Shaping a minibinder for a bacterial DUF4325 protein

The target is a bacterial protein containing a DUF4325 domain, and the sequence used here may be just one domain of it.

Target sequence: MNRINIATDFSRTPGARFVDDGPFSGEEFRLSILVPLFRDENDNSKIVIDLDGCAGFPTSFLEEAFGGIARDYGAKRCLDRFIFKSSEDPLLVEEITQYIKDAR

The site includes a loop carrying Arg12 and Thr13, a loop from Gly53 to Pro58 that leads into a helix at Thr59, and an acidic stretch where Glu88 and Asp89 run into a helix bearing Leu91, Leu92, Glu95 and Tyr99. The binder has 81 residues and faces this surface with its second and third helices.

Starting binder: MEERRREEEEREELLREFLEFLREVLEWLEERRRRGDEEFARDIEEAAEVVGFFLRSYEKDPRDARRDLERFKRRMRRKMR

Folding the sequences together gives this model.
Amino acid sequence: MNRINIATDFSRTPGARFVDDGPFSGEEFRLSILVPLFRDENDNSKIVIDLDGCAGFPTSFLEEAFGGIARDYGAKRCLDRFIFKSSEDPLLVEEITQYIKDAR
Amino acid sequence: MEERRREEEEREELLREFLEFLREVLEWLEERRRRGDEEFARDIEEAAEVVGFFLRSYEKDPRDARRDLERFKRRMRRKMR
């Protein structure tokens, strides 16, 4: 089972949308962390995404990371694989899920 | 023209709301500084990061900035209680 804690595995302070906009971007997270997990089209194992521990999440970061991966690998597959944990901000799960659904 | 005026009004209200909430956060941080709370420096750095990306969003897309402000409020209210 793949488990990712964004705060410890990537950054406590997620940044802007694109790599060119600054460090710890949604694009960087998507390309370095998420894409490797989705590259094998036959891998449908769950991916636990732990959102606790970060200072906050810019909308642009979340949409690029999770909307972006859904655009490339399909929203349904993302929704089937991702298990979001967000005890610090439970509403964040619904917000990210919507970015995935809207990514078409 | 009406859309532009409405956007300006929304942007101004958003900035007012942000500054008012930021004042609350700063008062809370000052109290923690006086108590010698060991997490004070971390909380200041985290607040500064959120302020930074709010201002960037505020300039580019007020809808994103609204969402970013609501997340900031939710997080800080949990910490301040």
């Amino acid at each position: 089972m793949n488990r990712i804690n964004i705060a410890t595995d990537f950054s406590r302070t997620p940044g802007a949308r694109f790599v060119d906009d600054g460090p710890f971007s949604g694009e960087e997270f998507r390309l370095s962390i998420l894409v490797p997990l989705f590259r094998d089209e036959n891998d449908n194992s769950k991916i636990v995404i732990d959102l606790d521990g970060c200072a906050g999440f810019p909308t642009s970061f979340l949409e690029e990371a999770f909307g972006g991966i859904a655009r490339d690998y399909g929203a349904k597959r993302c929704l089937d694989r991702f298990i979001f944990k967000s005890s610090e901000d439970p509403l964040l799960v619904e917000e990210i899920t919507q970015y995935i659904k809207d990514a078409r | 023209m009406e859309e532009r005026r409405r956007e300006e009004e929304e942007r101004e209200e958003l900035l007012r709301e942000f500054l008012e909430f930021l004042r609350e956060v700063l008062e809370w941080l000052e109290e923690r500084r006086r108590r010698g709370d060991e997490e004070f420096a971390r909380d200041i750095e985290e607040a500064a990061e959120v302020v930074g990306f709010f201002l960037r969003s505020y300039e580019k897309d007020p809808r994103d900035a609204r969402r970013d402000l609501e997340r900031f409020k939710r997080r800080m209210r949990r910490k301040m209680r």

All structures and effects here come from computation, not experiment. Every mutation is in the binder, and each design is made from and compared with the best design so far, initially the starting sequence.

Would changing arginine 42 to tyrosine, phenylalanine 53 to methionine and arginine 74 to tyrosine make a stronger or a weaker candidate? Much weaker, the prediction says, with no reliable bound structure. On the third helix, Arg74 forms salt bridges with the target's Asp89 and Glu95, which uncharged tyrosine cannot do. That may matter, but the second helix also changes where it meets the target's Arg12 and Gly56 to Pro58, so blame is hard to assign.

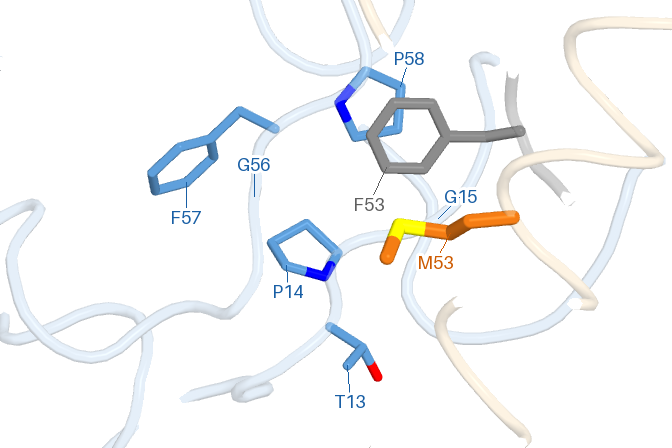
Phenylalanine 53 to methionine near the target's Gly56, Phe57 and Pro58, with the old side chain gray, the new one orange and target residues blue. Only one of the repeated predictions is pictured each time, with dashes for its possible hydrogen bonds; the text goes by what most predictions agree on, which may be fewer bonds.

Is aspartate 64 to asparagine, with arginine 71 to valine, favourable or unfavourable for binding? Strongly unfavourable in the model, which cannot place the binder with confidence. Asp64 simply rests against the target's Thr59. Arg71, also on the third helix, hydrogen bonds to the target's Phe57 backbone, Thr59 and Tyr99, lies against Leu92 and pairs with Glu95. Valine has neither the reach nor the polar groups for this, making it the likelier cause.

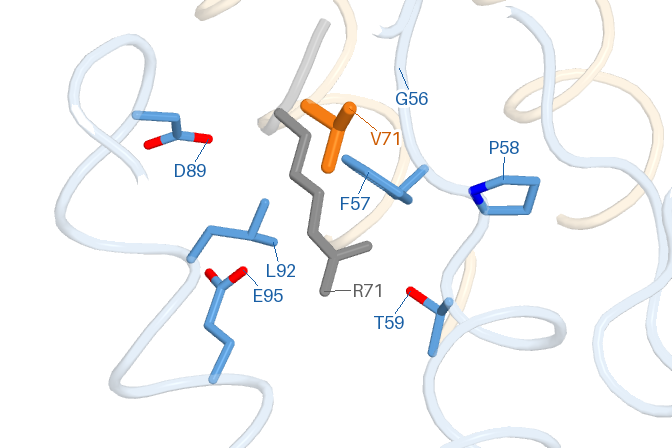
Arginine 71 to valine, overlaid on the earlier pose, near the target's Phe57, Thr59, Leu92 and Glu95.

What about phenylalanine 53 to valine, arginine 71 to asparagine and arginine 75 to isoleucine: good idea or bad? Bad, as predicted binding drops sharply and no convincing complex emerges. Arg75 normally hydrogen bonds to the target's backbone at Cys54 and Ala55 and forms a salt bridge with Glu88. Isoleucine can do neither, and asparagine is probably too short to stand in for Arg71.

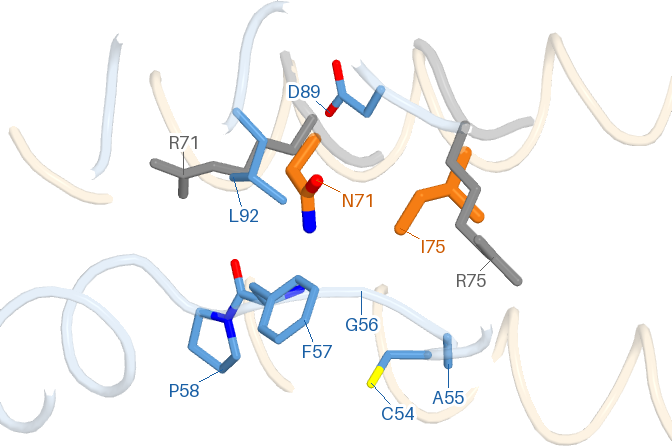
Arginine 71 to asparagine and arginine 75 to isoleucine, overlaid on the earlier pose, beside the target's Cys54 to Pro58.

Does combining aspartate 68 to asparagine, arginine 71 to glutamine and arginine 78 to tyrosine favour or disfavour binding? It is predicted to disfavour it heavily, leaving the binder's position uncertain. Asp68 hydrogen bonds to both the side chain and backbone of the target's Thr59, while Arg78 bonds to the backbone of its Ser87 and Glu88. All three replacements can still hydrogen bond, so charge and geometry probably count too.

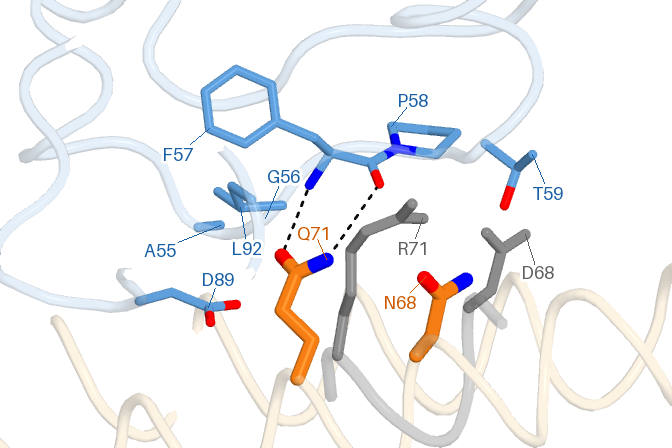
Arginine 71 to glutamine and aspartate 68 to asparagine near the target's Phe57, Pro58 and Thr59.

Do glutamate 46 to glutamine, aspartate 68 to glycine and arginine 75 to proline add up to a gain in affinity? No, computed affinity falls steeply, and there is no dependable pose. Glutamine removes the charge that pairs Glu46, on the second helix, with the target's Arg12. Glycine and proline discard two hydrogen-bonding side chains, and both tend to destabilise helices, so the third helix itself may suffer.

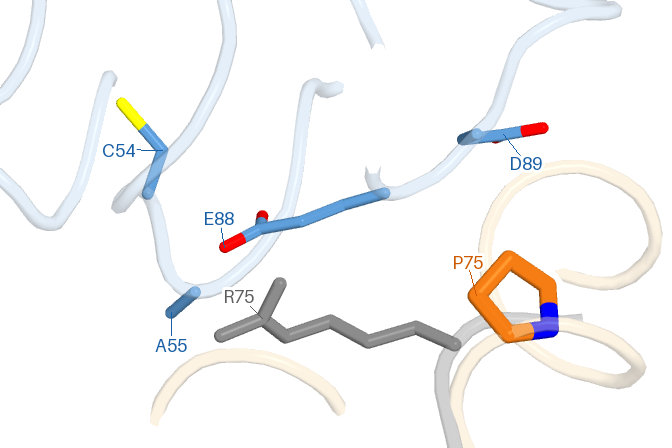
Arginine 75 to proline, overlaid on the earlier pose, near the target's Cys54, Ala55 and Glu88.

Would arginine 5 to glutamate and arginine 75 to isoleucine make the binder better? Probably not; the prediction is worse. Position 5, on the first helix, makes no lasting target contact either way. Ile75 lies against the target's Gly56 but gives up arginine's backbone bonds and its salt bridge to Glu88, the likely cost. The binder's Phe53 also shifts from the target's Gly56 and Phe57 toward Gly15 and Ala16.

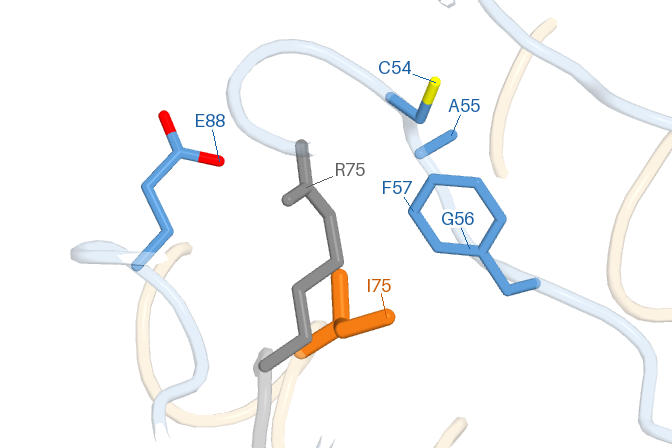
Arginine 75 to isoleucine beside the target's Cys54, Ala55, Gly56 and Glu88.

Is a design with glutamate 2 to serine and phenylalanine 53 to isoleucine a stronger or a weaker candidate? Stronger, by prediction, and both mutations carry forward. Position 2 stays clear of the target. Ile53 keeps phenylalanine's contacts with the target's Gly56 and Pro58 but loses Phe57, while the binder's Glu49 now meets Ala55 and its Arg67 meets Thr59. A smaller hydrophobic side chain may let the helices settle closer, though neither mutation is tested alone.

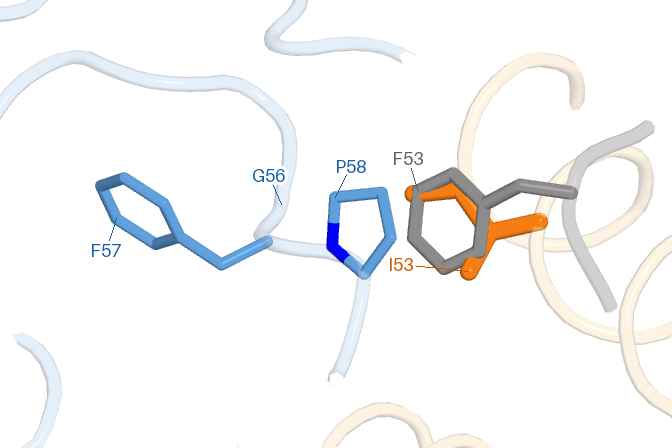
Phenylalanine 53 to isoleucine against the target's Gly56, Phe57 and Pro58.

Is arginine 71 to glutamate, alongside arginine 78 to serine, favourable or unfavourable? Very unfavourable for predicted binding, with no trustworthy arrangement of the two proteins. Glutamate brings a negative charge to a position that paired with the target's Glu95, probably turning attraction into repulsion. Serine is likely too short to reach the target backbone that Arg78 holds.

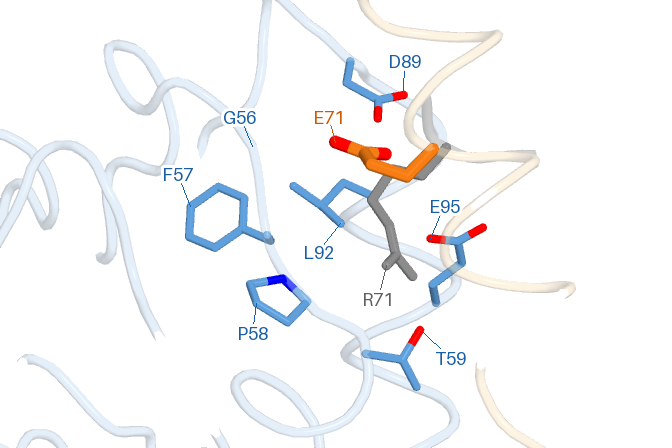
Arginine 71 to glutamate, overlaid on the earlier pose, near the target's Thr59, Leu92 and Glu95.

How about glutamate 46 to serine, glutamate 49 to threonine and lysine 60 to arginine: good idea or bad? Bad; modelled binding drops. Ser46 trades a salt bridge with the target's Arg12 for a hydrogen bond to the Ala55 backbone, and Thr49 keeps touching Ala55 but leaves Thr13. The binder's Glu45 takes over at Arg12, and its Arg60 pairs with the target's Asp21. With so much compensation, the contacts do not readily explain the decline.

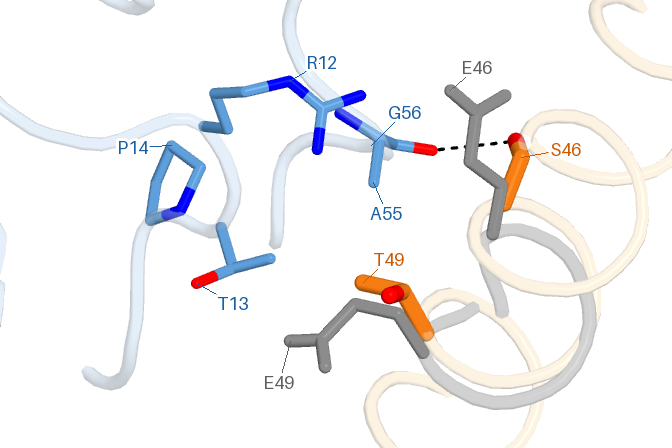
Glutamate 49 to threonine and glutamate 46 to serine near the target's Arg12, Thr13 and Ala55.

Does tyrosine 58 to leucine favour or disfavour binding? It disfavours it, according to the model. Neither residue at this second-helix position keeps any contact with the target, yet the binder's Arg67 slips off the target's Thr59. The effect is presumably indirect, perhaps through how the binder's helices fit together.

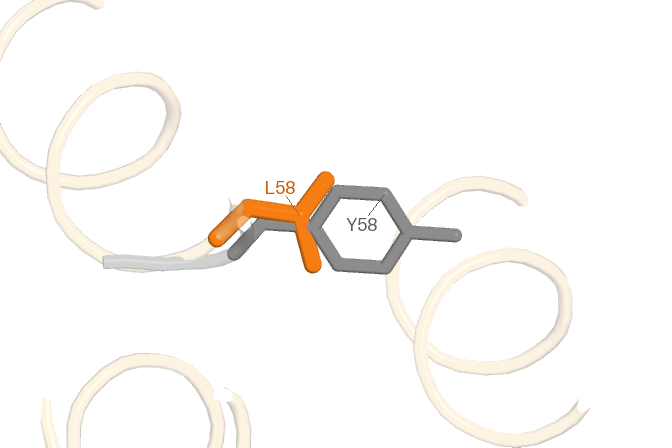
Tyrosine 58 to leucine, with no target residue close enough to draw.

Do lysine 60 to leucine and arginine 75 to serine raise affinity? No, they are predicted to reduce it. Leu60 rests on the target's Asp21, which lysine only brushed, but Ser75 merely grazes Ala55, without the backbone bonds or the bridge to Glu88. The second helix also rearranges, with the binder's Glu49 replacing Glu46 as partner to the target's Arg12. Losing Arg75 again seems the likeliest cost.

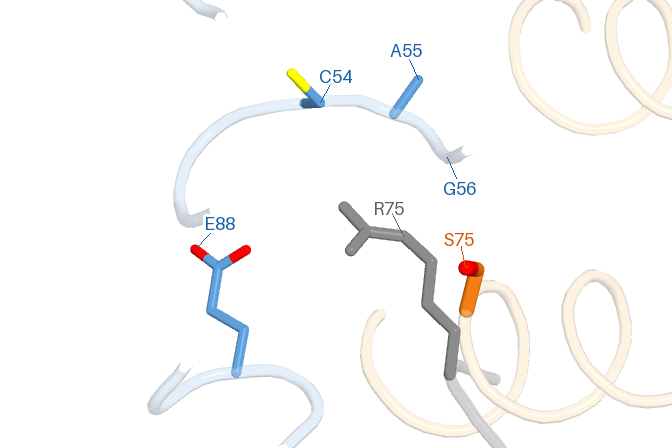
Arginine 75 to serine near the target's Cys54, Ala55 and Glu88.

Would glutamate 46 to aspartate, valine 50 to threonine and arginine 74 to lysine improve the binder? Probably not; it looks far worse, and the model finds no credible complex. These mutations preserve charge and roughly preserve size. Still, lysine's single amino group may not span the target's Asp89 and Glu95 as arginine's broad guanidinium does. The second-helix changes, near the target's Arg12 and Ala55, could also contribute.

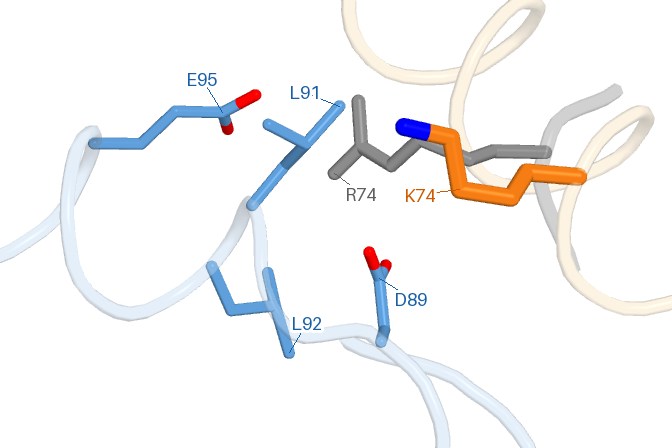
Arginine 74 to lysine among the target's Asp89, Leu91, Leu92 and Glu95.

Do arginine 67 to lysine and arginine 75 to isoleucine give a stronger or a weaker candidate? A far weaker one, the calculation suggests. On the third helix, Lys67 hardly reaches the target's Thr59, and Ile75 touches Ala55 and Asp89 without replacing arginine's polar bonds. The binder's Glu49 and Ile53 also lose their contacts with the target's Ala55 and Gly56, respectively. New contacts appear elsewhere but apparently cannot compensate.

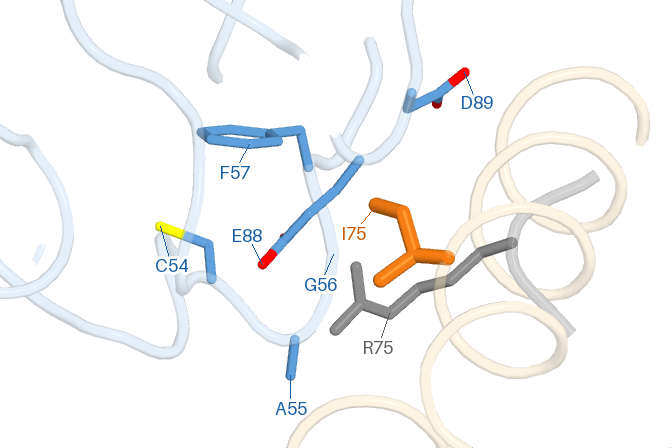
Arginine 75 to isoleucine near the target's Ala55, Glu88 and Asp89.

Is the combination of glutamate 46 to isoleucine, glutamate 49 to valine and arginine 67 to tyrosine favourable or unfavourable? Favourable for predicted binding, and all three join the best design so far. Ile46 and Val49 both sit against the target's Ala55, whose methyl group plausibly prefers hydrocarbon to charged neighbours. Tyr67 takes arginine's place on the target's Thr59. The binder's Glu45 inherits the salt bridge to Arg12 and its Ile53 gains contact with Phe57, though no single mutation can take the credit.

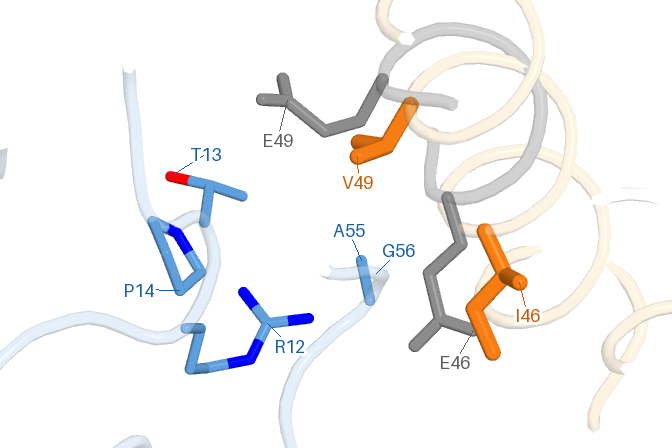
Glutamate 49 to valine and glutamate 46 to isoleucine near the target's Arg12, Thr13 and Ala55.

And valine 50 to asparagine: good idea or bad? Good; predicted affinity rises, and the mutation is kept. Val50, on the second helix, only skims the target's Ala55 and Gly56, whereas asparagine hydrogen bonds to the Ala55 backbone. Loops often leave backbone groups available for pairing, and since nothing else is mutated, this bond is the probable reason for the gain.

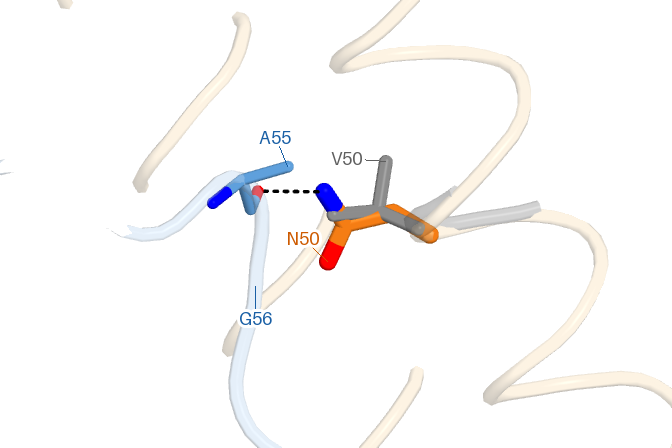
Valine 50 to asparagine beside the target's Ala55 and Gly56.

Does aspartate 68 to tyrosine favour or disfavour binding? It strongly disfavours it in the prediction, which no longer settles on a bound pose. Aspartate's small carboxylate suits the side chain and backbone of the target's Thr59 at the start of a helix. A bulky ring probably cannot reproduce those bonds, and here one mutation is enough to do the damage.

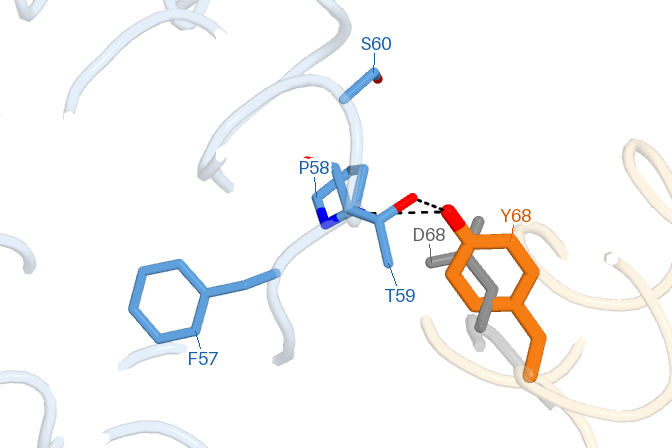
Aspartate 68 to tyrosine near the target's Pro58, Thr59 and Ser60.

Do arginine 56 to histidine and aspartate 68 to valine bring a gain in affinity? No, expected affinity falls a long way. His56, on the second helix, loses arginine's faint contact with the target's Ala16 and Asp21. Val68 scarcely meets the target's Thr59, and the binder's Arg71 loses its own hydrogen bond there too. A new bond from the binder's Tyr67 to the target's Glu95 does not appear to make up for this.

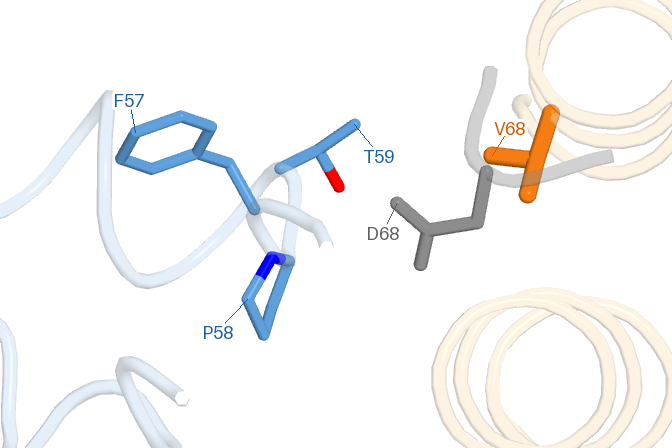
Aspartate 68 to valine beside the target's Phe57, Pro58 and Thr59.

Would arginine 56 to aspartate and tyrosine 67 to lysine make the binder better? Probably not; predicted binding looks unchanged, and neither is kept. Asp56 just brushes the target's Ala16, and Lys67 rests on Thr59, which tyrosine by now touches only lightly. Both positions seem tolerant, which suggests that the earlier losses involving them owe more to the accompanying mutations at 68 and 75.

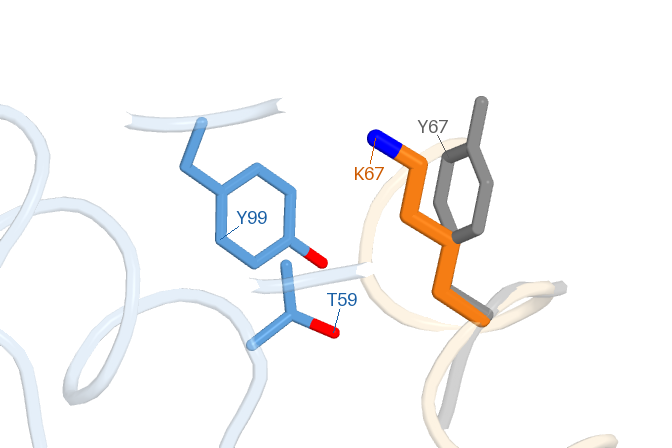
Tyrosine 67 to lysine near the target's Thr59 and Tyr99.

The best design overall carries Ser2, Ile46, Val49, Asn50, Ile53 and Tyr67. It is predicted to bind far better than the start, with a confidently modelled interface.

Final binder: MSERRREEEEREELLREFLEFLREVLEWLEERRRRGDEEFARDIEIAAVNVGIFLRSYEKDPRDARYDLERFKRRMRRKMR

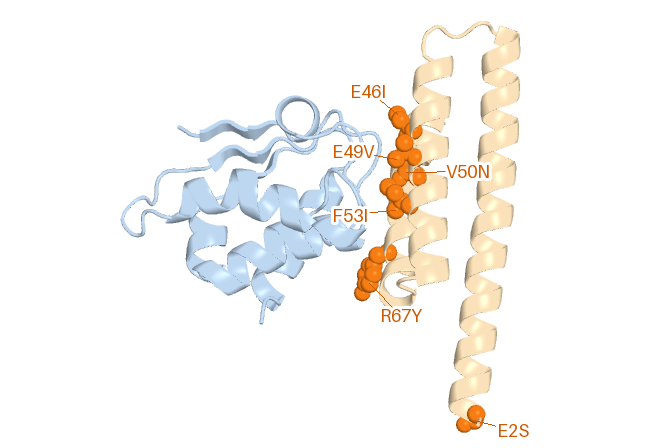
The final complex, with the target pale blue, the binder pale orange and side chains that differ from the start as orange spheres.

For this target, the predictions favour a polar, charged face on the binder's third helix. Asp68 bonds to the target's Thr59, and arginines at 71, 74, 75 and 78 reach its backbone groups and its acidic Glu88, Asp89 and Glu95. Every design replacing one of these five fares worse, although only Asp68 is tested alone. On the second helix, the predictions favour branched hydrophobic side chains at 46, 49 and 53 against the target's Ala55 to Pro58, with asparagine at 50 bonding to that loop's backbone. The binder's positions 56 and 67 appear more forgiving. The changes to avoid are shortening, neutralising or reversing the charge of those four arginines, putting bulky or hydrophobic residues at 68, and assuming that a residue away from the interface, like the binder's Tyr58, is free to change.